User: The target is a bacterial acyl-CoA-binding protein: MSDLASLFQTAQDEVVKLNDAPDVQTKLKLYALFKQASEGDVSGDRPGAINFVAQAKYDAWAKLKGVSSDGAKQQYIDLVEELKRNDS

The starting nanobody, numbered sequentially like the target, is: QVQLQESGGGLVQAGGSLRLSCTYSGQIYHFDGLGWFRQAPGKERETVATIDNVLDATQYADAVKGRFTISRDNAKDTVYLEMNSLKPEDTAVYYCASFRDVRGRRVIDNWGQGTQVTVSS

Backbone model:
């Protein structure tokens, strides 16, 4: 049985091969889970309003504060498996 | 890790048009974006245009606004730079790159090999 790190890597490889690209909300969640898994809790001040993209990414990542690296990896894996089940 | 391959460079007359392509592969949802950068002889490499990995929002250097357009075709894993109204000062090696924004600083994760654009007067 593959360990969590191996499953996380496999999920990363698979998500870019989906026939249907994920929607924006799902892409934000994938981004945030990856950042939480690799870098931990979001740091720094929320970006200013003129930087809409940076705010959206910051906010998505901030929702994961306190989730452990392993917890974020598992959530990432689970999300990719759901996307695969729904892929055309 | 993202792999990047540019194409489409060449020689063009001032006022002309050229389209650059960058085929990418790898973990595109983990970095902040892709972009086109350029380095003219004797100059430092500078940002030309970027496109966000999640929201597809675009940003342009002032020198190219209204003349250059960055776009992405996810079905082909390709980012384009459509260059119109080219000027001799646009002459440079153009690079595709992936980047992350870390604590307010942009970090390039990987560069392509570059493609030469030469604009004759």
């Amino acid at each position: 049985m593959s360990d969590l790190a191996s499953l996380f890597q496999t999920a990363q490889d698979e998500v870019v091969k989906l026939n249907d690209a994920p929607d924006v909300q799902t892409k934000l969640k994938l981004y945030a889970l990856f950042k939480q898994a690799s870098e931990g809790d979001v740091s720094g001040d929320r970006p200013g309003a003129i930087n809409f993209v940076a705010q959206a990414k910051y906010d998505a990542w901030a929702k994961l504060k306190g989730v452990s690296s392993d917890g974020a990896k598992q959530q990432y894996i689970d999300l990719v498996e759901e996307l695969k089940r729904n892929d055309s | 890790q993202v792999q990047l391959q540019e194409s489409g460079g060449g020689l063009v007359q001032a006022g002309g048009s050229l389209r650059l392509s960058c085929t990418y592969s790898g973990q595109i949802y983990h970095f902040d974006g892709l972009g086109w950068f350029r380095q003219a002889p004797g100059k430092e490499r500078e940002t030309v245009a970027t496109i966000d990995n999640v929201l597809d929002a675009t940003q342009y250097a002032d020198a190219v606004k209204g003349r250059f357009t960055i776009s992405r075709d996810n079905a082909k894993d390709t980012v384009y730079l459509e260059m119109n109204s080219l000027k001799p000062e646009d002459t440079a090696v153009y690079y595709c790159a992936s980047f992350r924004d870390v604590r307010g600083r942009r970090v390039i994760d990987n560069w392509g090999q570059g493609t030469q654009v030469t604009v004759s007067s």

Reply: All structures and binding outcomes here come from computed models of the complex, not from measurements.

User: What does p.Gly26Lys/p.Tyr29Phe/p.Asp52Asn do to the binder?

Reply: Computed binding goes down sharply, and no reliable pose emerges. In the starting design, our baseline, binder Tyr29 rests against target Val15 and Val16, while binder Asp52 forms a salt bridge with target Lys57. Neutralizing Asp52 may be costly, but the three edits cannot be separated.

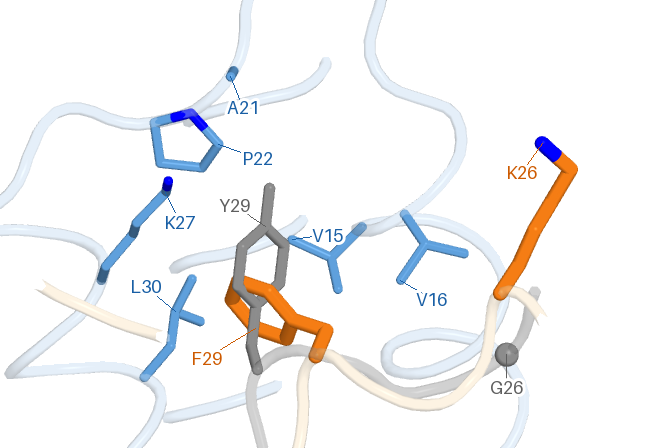
Edits p.Tyr29Phe and p.Gly26Lys, old side chains gray and new orange, with target residues including Val15, Val16 and Pro22 in blue. These views use one predicted model apiece and draw its polar contacts as dashes; the description keeps to bonds found in a majority of the models.

User: What about p.Ile28Ser in CDR1?

Reply: The modelled interface is essentially unchanged, so the baseline stays. Isoleucine and serine both merely graze target Val16, suggesting that a hydrophobic side chain contributes little here.

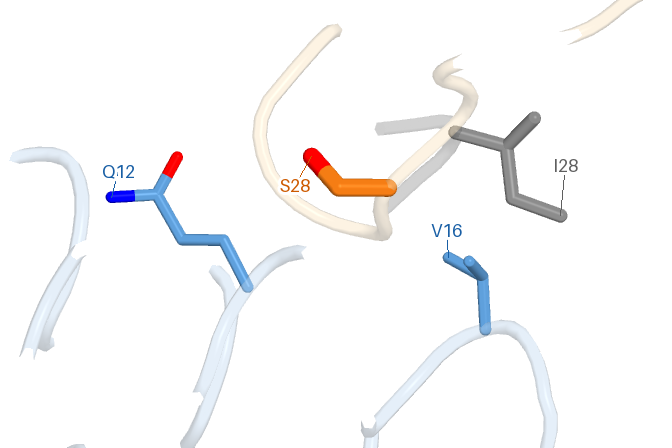
Edit p.Ile28Ser with target Gln12 and Val16.

User: And next door, p.Gln27Thr?

Reply: Computed binding holds level, and the edit is not kept. Binder Gln27 lies against target Gln12 and hydrogen-bonds to Asp13; the shorter threonine only brushes Gln12. Binder Val54 loses a backbone hydrogen bond, while binder Tyr29 trades target Val15 and Val16 for Tyr31 and Phe34, which may compensate.

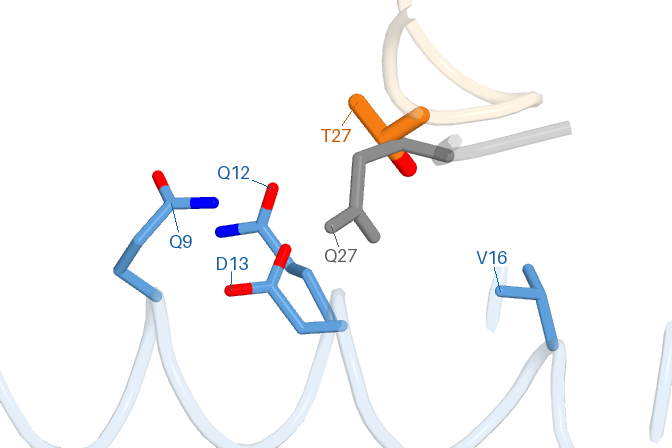
Edit p.Gln27Thr with target Gln9, Gln12, Asp13 and Val16.

User: How does p.His30Tyr/p.Asp52Asn/p.Asn53Lys fare?

Reply: This variant is expected to be a much weaker binder, and its placement is uncertain. In the baseline, binder His30 touches target Phe34, and binder Asp52 and Asn53 both engage target Lys57. Removing an acid and adding a lysine there plausibly turns attraction into repulsion.

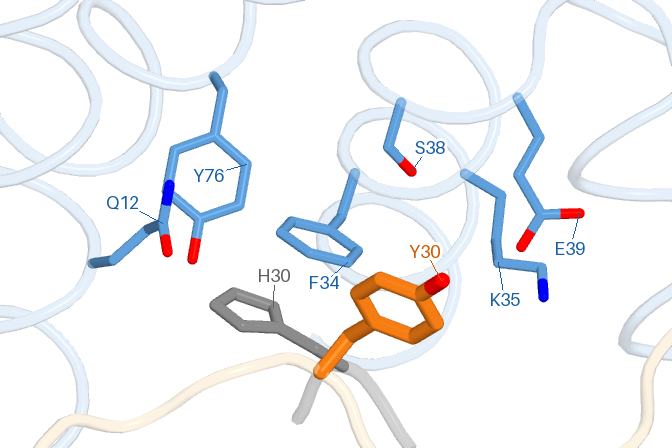
Edit p.His30Tyr, overlaid on the baseline pose, with target residues including Gln12, Phe34 and Tyr76.

User: What happens with p.Tyr29Ile/p.Asp32Trp/p.Val54Ala?

Reply: The modelled interface deteriorates severely, leaving no dependable pose. Binder Asp32 hydrogen-bonds to target Tyr31 and pairs with the charge of Lys57, while binder Val54 nestles among target Lys27, Leu28, Tyr31 and Lys57. Tryptophan lacks the charge and alanine fills less space, so either could contribute.

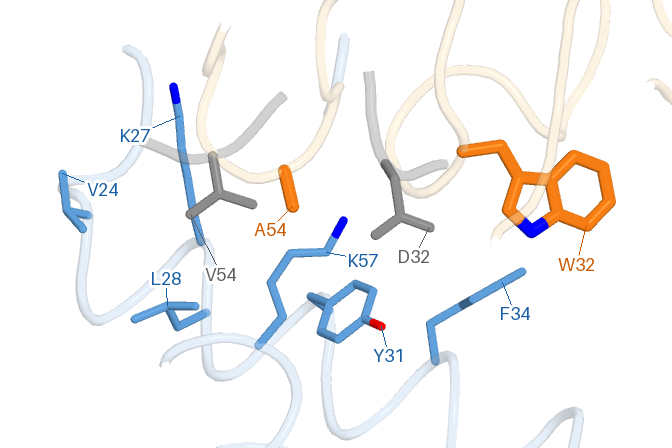
Edits p.Val54Ala and p.Asp32Trp with target residues including Leu28, Tyr31 and Lys57.

User: And p.Ile108Val in CDR3?

Reply: Computed binding stays about the same, as does the baseline. Neither side chain makes lasting contact with the target, so the missing methyl group probably matters little.

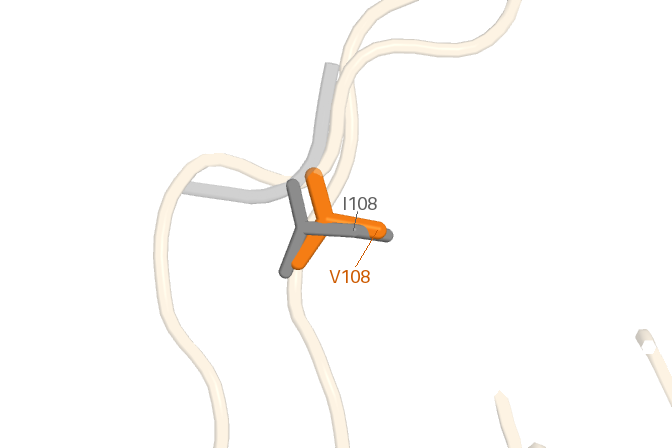
Edit p.Ile108Val, with no target residue near enough to draw.

User: What about p.Arg100Tyr?

Reply: There is no appreciable change in the modelled interface, and arginine is retained. The edit swaps a positive charge for an aromatic ring, but neither steadily engages the target in this background.

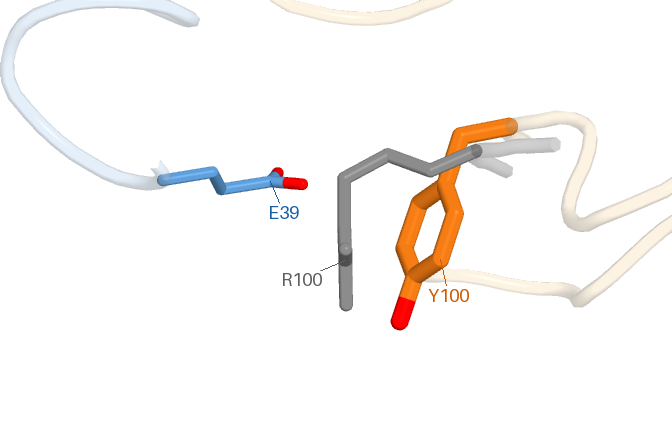
Edit p.Arg100Tyr with target Glu39.

User: What comes of p.Phe31Met/p.Asp52Glu/p.Leu55Arg?

Reply: Computed binding goes down, with no trustworthy pose. Binder Phe31 has no stable target contact in the baseline, whereas binder Asp52 and Leu55 both touch target Val53. Glutamate keeps the charge but lengthens the reach, and arginine brings charge to a hydrophobic contact; either might fit poorly.

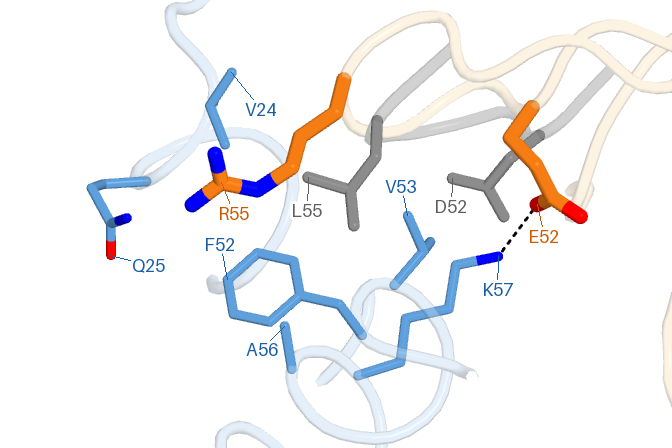
Edits p.Leu55Arg and p.Asp52Glu with target residues including Val24, Val53 and Lys57.

User: How about p.Tyr29Gly/p.Phe31Gln/p.Asp52Ala?

Reply: A far weaker binder is expected, and the new contacts cannot be assigned. The variant removes both the ring that covers target Val15 and Val16 and an acid paired with target Lys57, probably loosening CDR1 and CDR2 together.

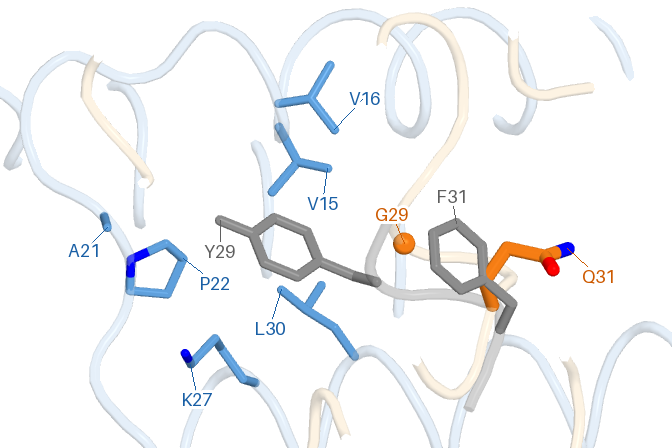
Edits p.Tyr29Gly and p.Phe31Gln, overlaid on the baseline pose, with target residues including Val15, Val16 and Pro22.

User: And p.Gly26Ser/p.Ile28Val/p.Arg103Val?

Reply: The modelled interface deteriorates, and the pose becomes uncertain. The old contacts do not explain this: binder Gly26 has no regular target partner, and binder Ile28 and Arg103 only skim target Val16 and Ser43, respectively.

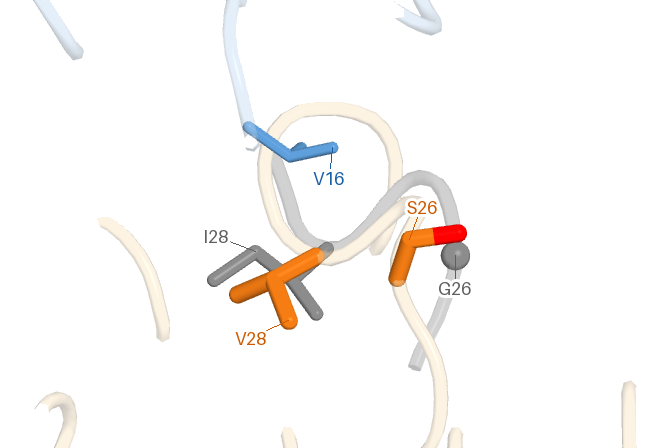
Edits p.Gly26Ser and p.Ile28Val with target Val16.

User: What does p.Asp52Tyr/p.Asn53Phe/p.Val54Trp do?

Reply: Computed binding drops steeply, with no convincing pose. These CDR2 edits remove a salt bridge and a hydrogen bond to target Lys57, and put a large ring where valine already meets several target residues. Lost polar pairing and crowding are both plausible causes.

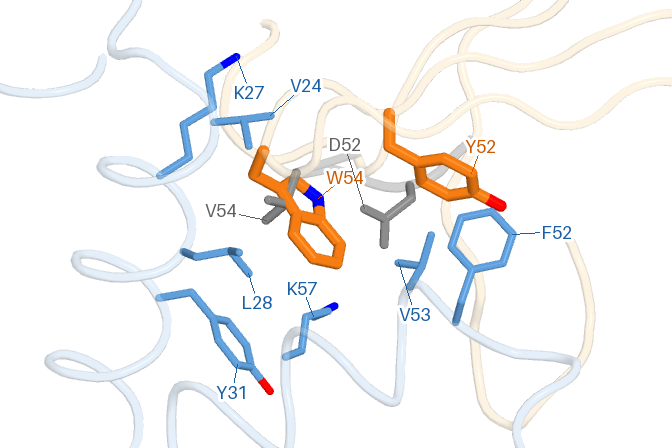
Edits p.Val54Trp and p.Asp52Tyr with target residues including Leu28, Tyr31, Val53 and Lys57.

User: What about p.Tyr29Gln/p.Leu55Phe/p.Arg103Lys?

Reply: The modelled interface improves, and this variant becomes the baseline. Where binder Leu55 touches only target Val53, phenylalanine also reaches Val24, Leu28, Phe52 and Ala56. Binder Gln29 exchanges the tyrosine's packing for a hydrogen bond to the backbone of target Gln12, and binder Lys103 makes no persistent contact. Broader hydrophobic coverage is a plausible explanation, though no edit is isolated.

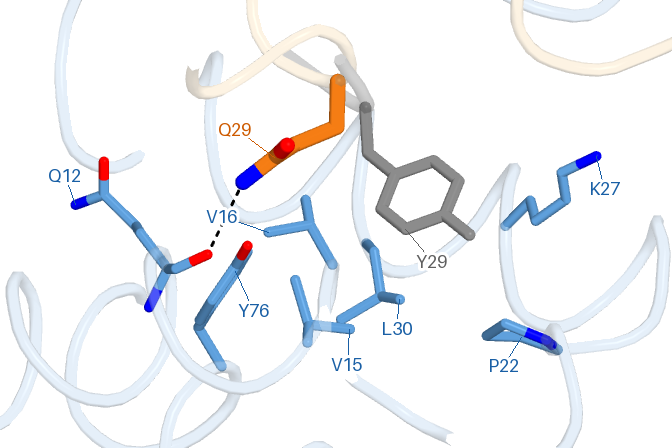
Edit p.Tyr29Gln with target residues including Gln12, Val15 and Val16.

User: On that baseline, what does p.Asp32Trp do alone?

Reply: It is expected to make a much weaker binder and is discarded. Binder Asp32 holds target Lys57 through a salt bridge and a backbone hydrogen bond, whereas tryptophan finds no steady partner. New backbone hydrogen bonds, from binder Asn53 to target Lys27 and binder Asp101 to target Lys35, apparently cannot replace that pairing.

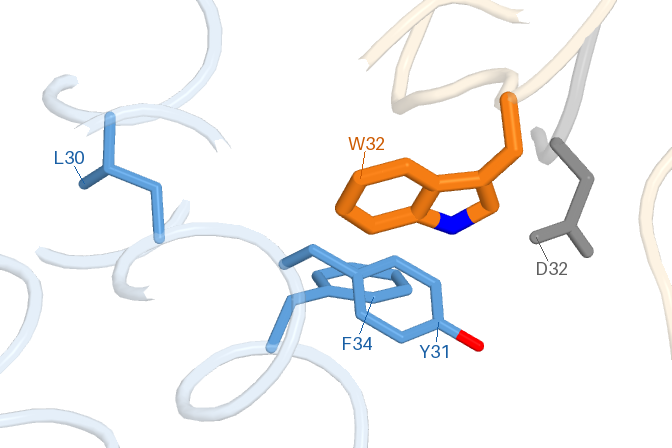
Edit p.Asp32Trp, with the old binder overlaid on the new pose, and target Leu30, Tyr31 and Phe34.

User: And p.Gln29Tyr?

Reply: Computed binding goes up, so the restored tyrosine joins the baseline. It gives up the hydrogen bond to the backbone of target Gln12 but lies against Val15, Val16, Pro22 and Lys27, a largely nonpolar surface that likely suits a ring better. Binder His30 also switches its hydrogen bond from target Gln12 to Tyr76, and binder Asp32 gains packing against target Tyr31, although binder Phe55 loses target Leu28.

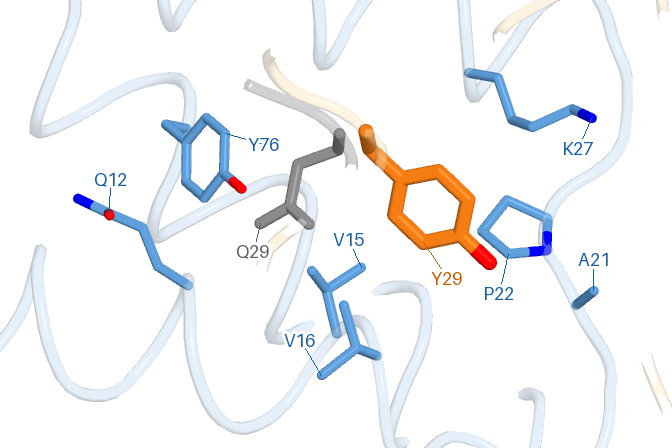
Edit p.Gln29Tyr with target residues including Val15, Val16, Pro22 and Lys27.

User: How does p.Phe55Trp fare?

Reply: The modelled interface deteriorates, so phenylalanine stays. Tryptophan keeps target Val24, Val53 and Ala56 and adds Leu28 and Lys57, but binder Val54 loses its own contact with Leu28. The larger ring may disturb its neighbor's fit, so touching more residues need not help.

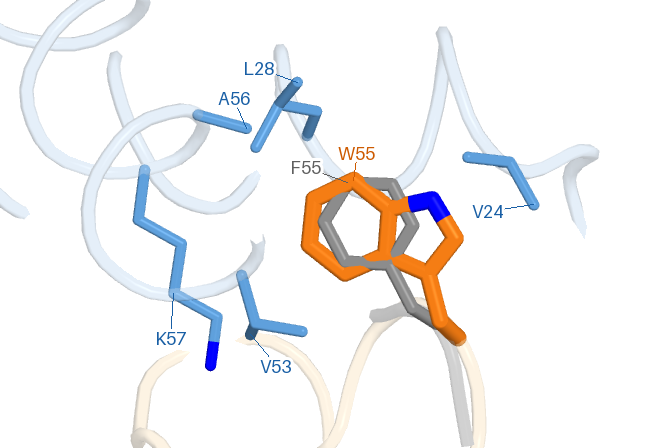
Edit p.Phe55Trp with target Val24, Leu28, Val53, Ala56 and Lys57.

User: What happens with p.Gln27His/p.Asp32Arg/p.Val54Glu?

Reply: Computed binding falls far below the baseline, and no pose is well supported. Arginine reverses the charge facing target Lys57, glutamate puts an acid where valine meets target Leu28, and histidine may lose the hydrogen bond to target Asp13. Their individual shares are unknown.

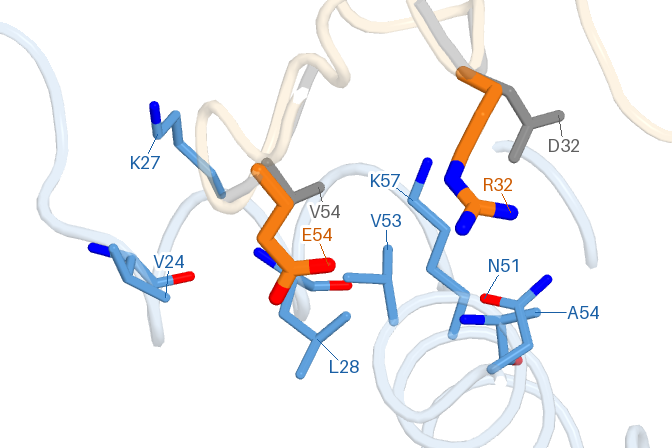
Edits p.Val54Glu and p.Asp32Arg, overlaid on the baseline pose, with target residues including Lys27, Leu28 and Lys57.

User: Which design is best overall?

Reply: The best carries p.Leu55Phe/p.Arg103Lys relative to the start: QVQLQESGGGLVQAGGSLRLSCTYSGQIYHFDGLGWFRQAPGKERETVATIDNVFDATQYADAVKGRFTISRDNAKDTVYLEMNSLKPEDTAVYYCASFRDVKGRRVIDNWGQGTQVTVSS

It is expected to be a much stronger binder than the starting nanobody, with moderate confidence in its modelled interface.

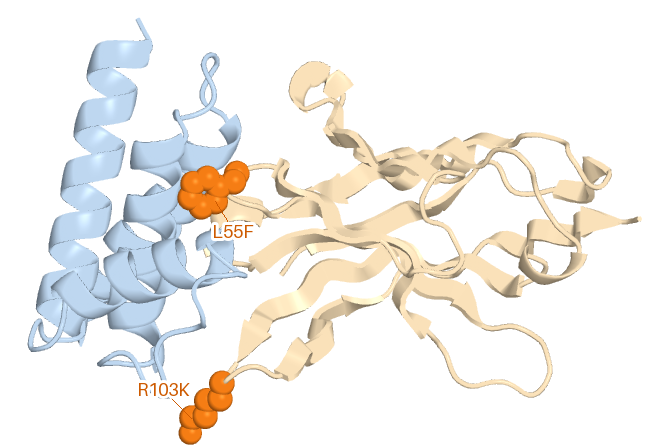
The final complex, target pale blue and binder pale orange, with the side chains from p.Leu55Phe/p.Arg103Lys as orange spheres.

User: What does this target want from a binder?

Reply: The predictions favor acids around target Lys57, with hydrophobic packing alongside, supplied by CDR1 and CDR2. Binder Asp32 has the clearest support. Binder Asp52 shares that lysine, and every variant altering it fares worse, though always alongside other edits.

For packing, they favor binder Tyr29 over glutamine against target Val15, Val16 and Pro22, and binder Phe55 over tryptophan against target Val24, Val53 and Ala56. Compact binder Val54 beside target Leu28 and binder His30 hydrogen-bonding to target Tyr76 also look suitable, although neither is varied alone.

Binder positions 27, 28, 100 and 108 tolerate the single edits tried, though Arg100 forms a salt bridge with target Glu39 in the final design. The models argue against removing or reversing the negative charges near target Lys57, putting charges on the hydrophobic contacts, and overfilling CDR2 with large rings.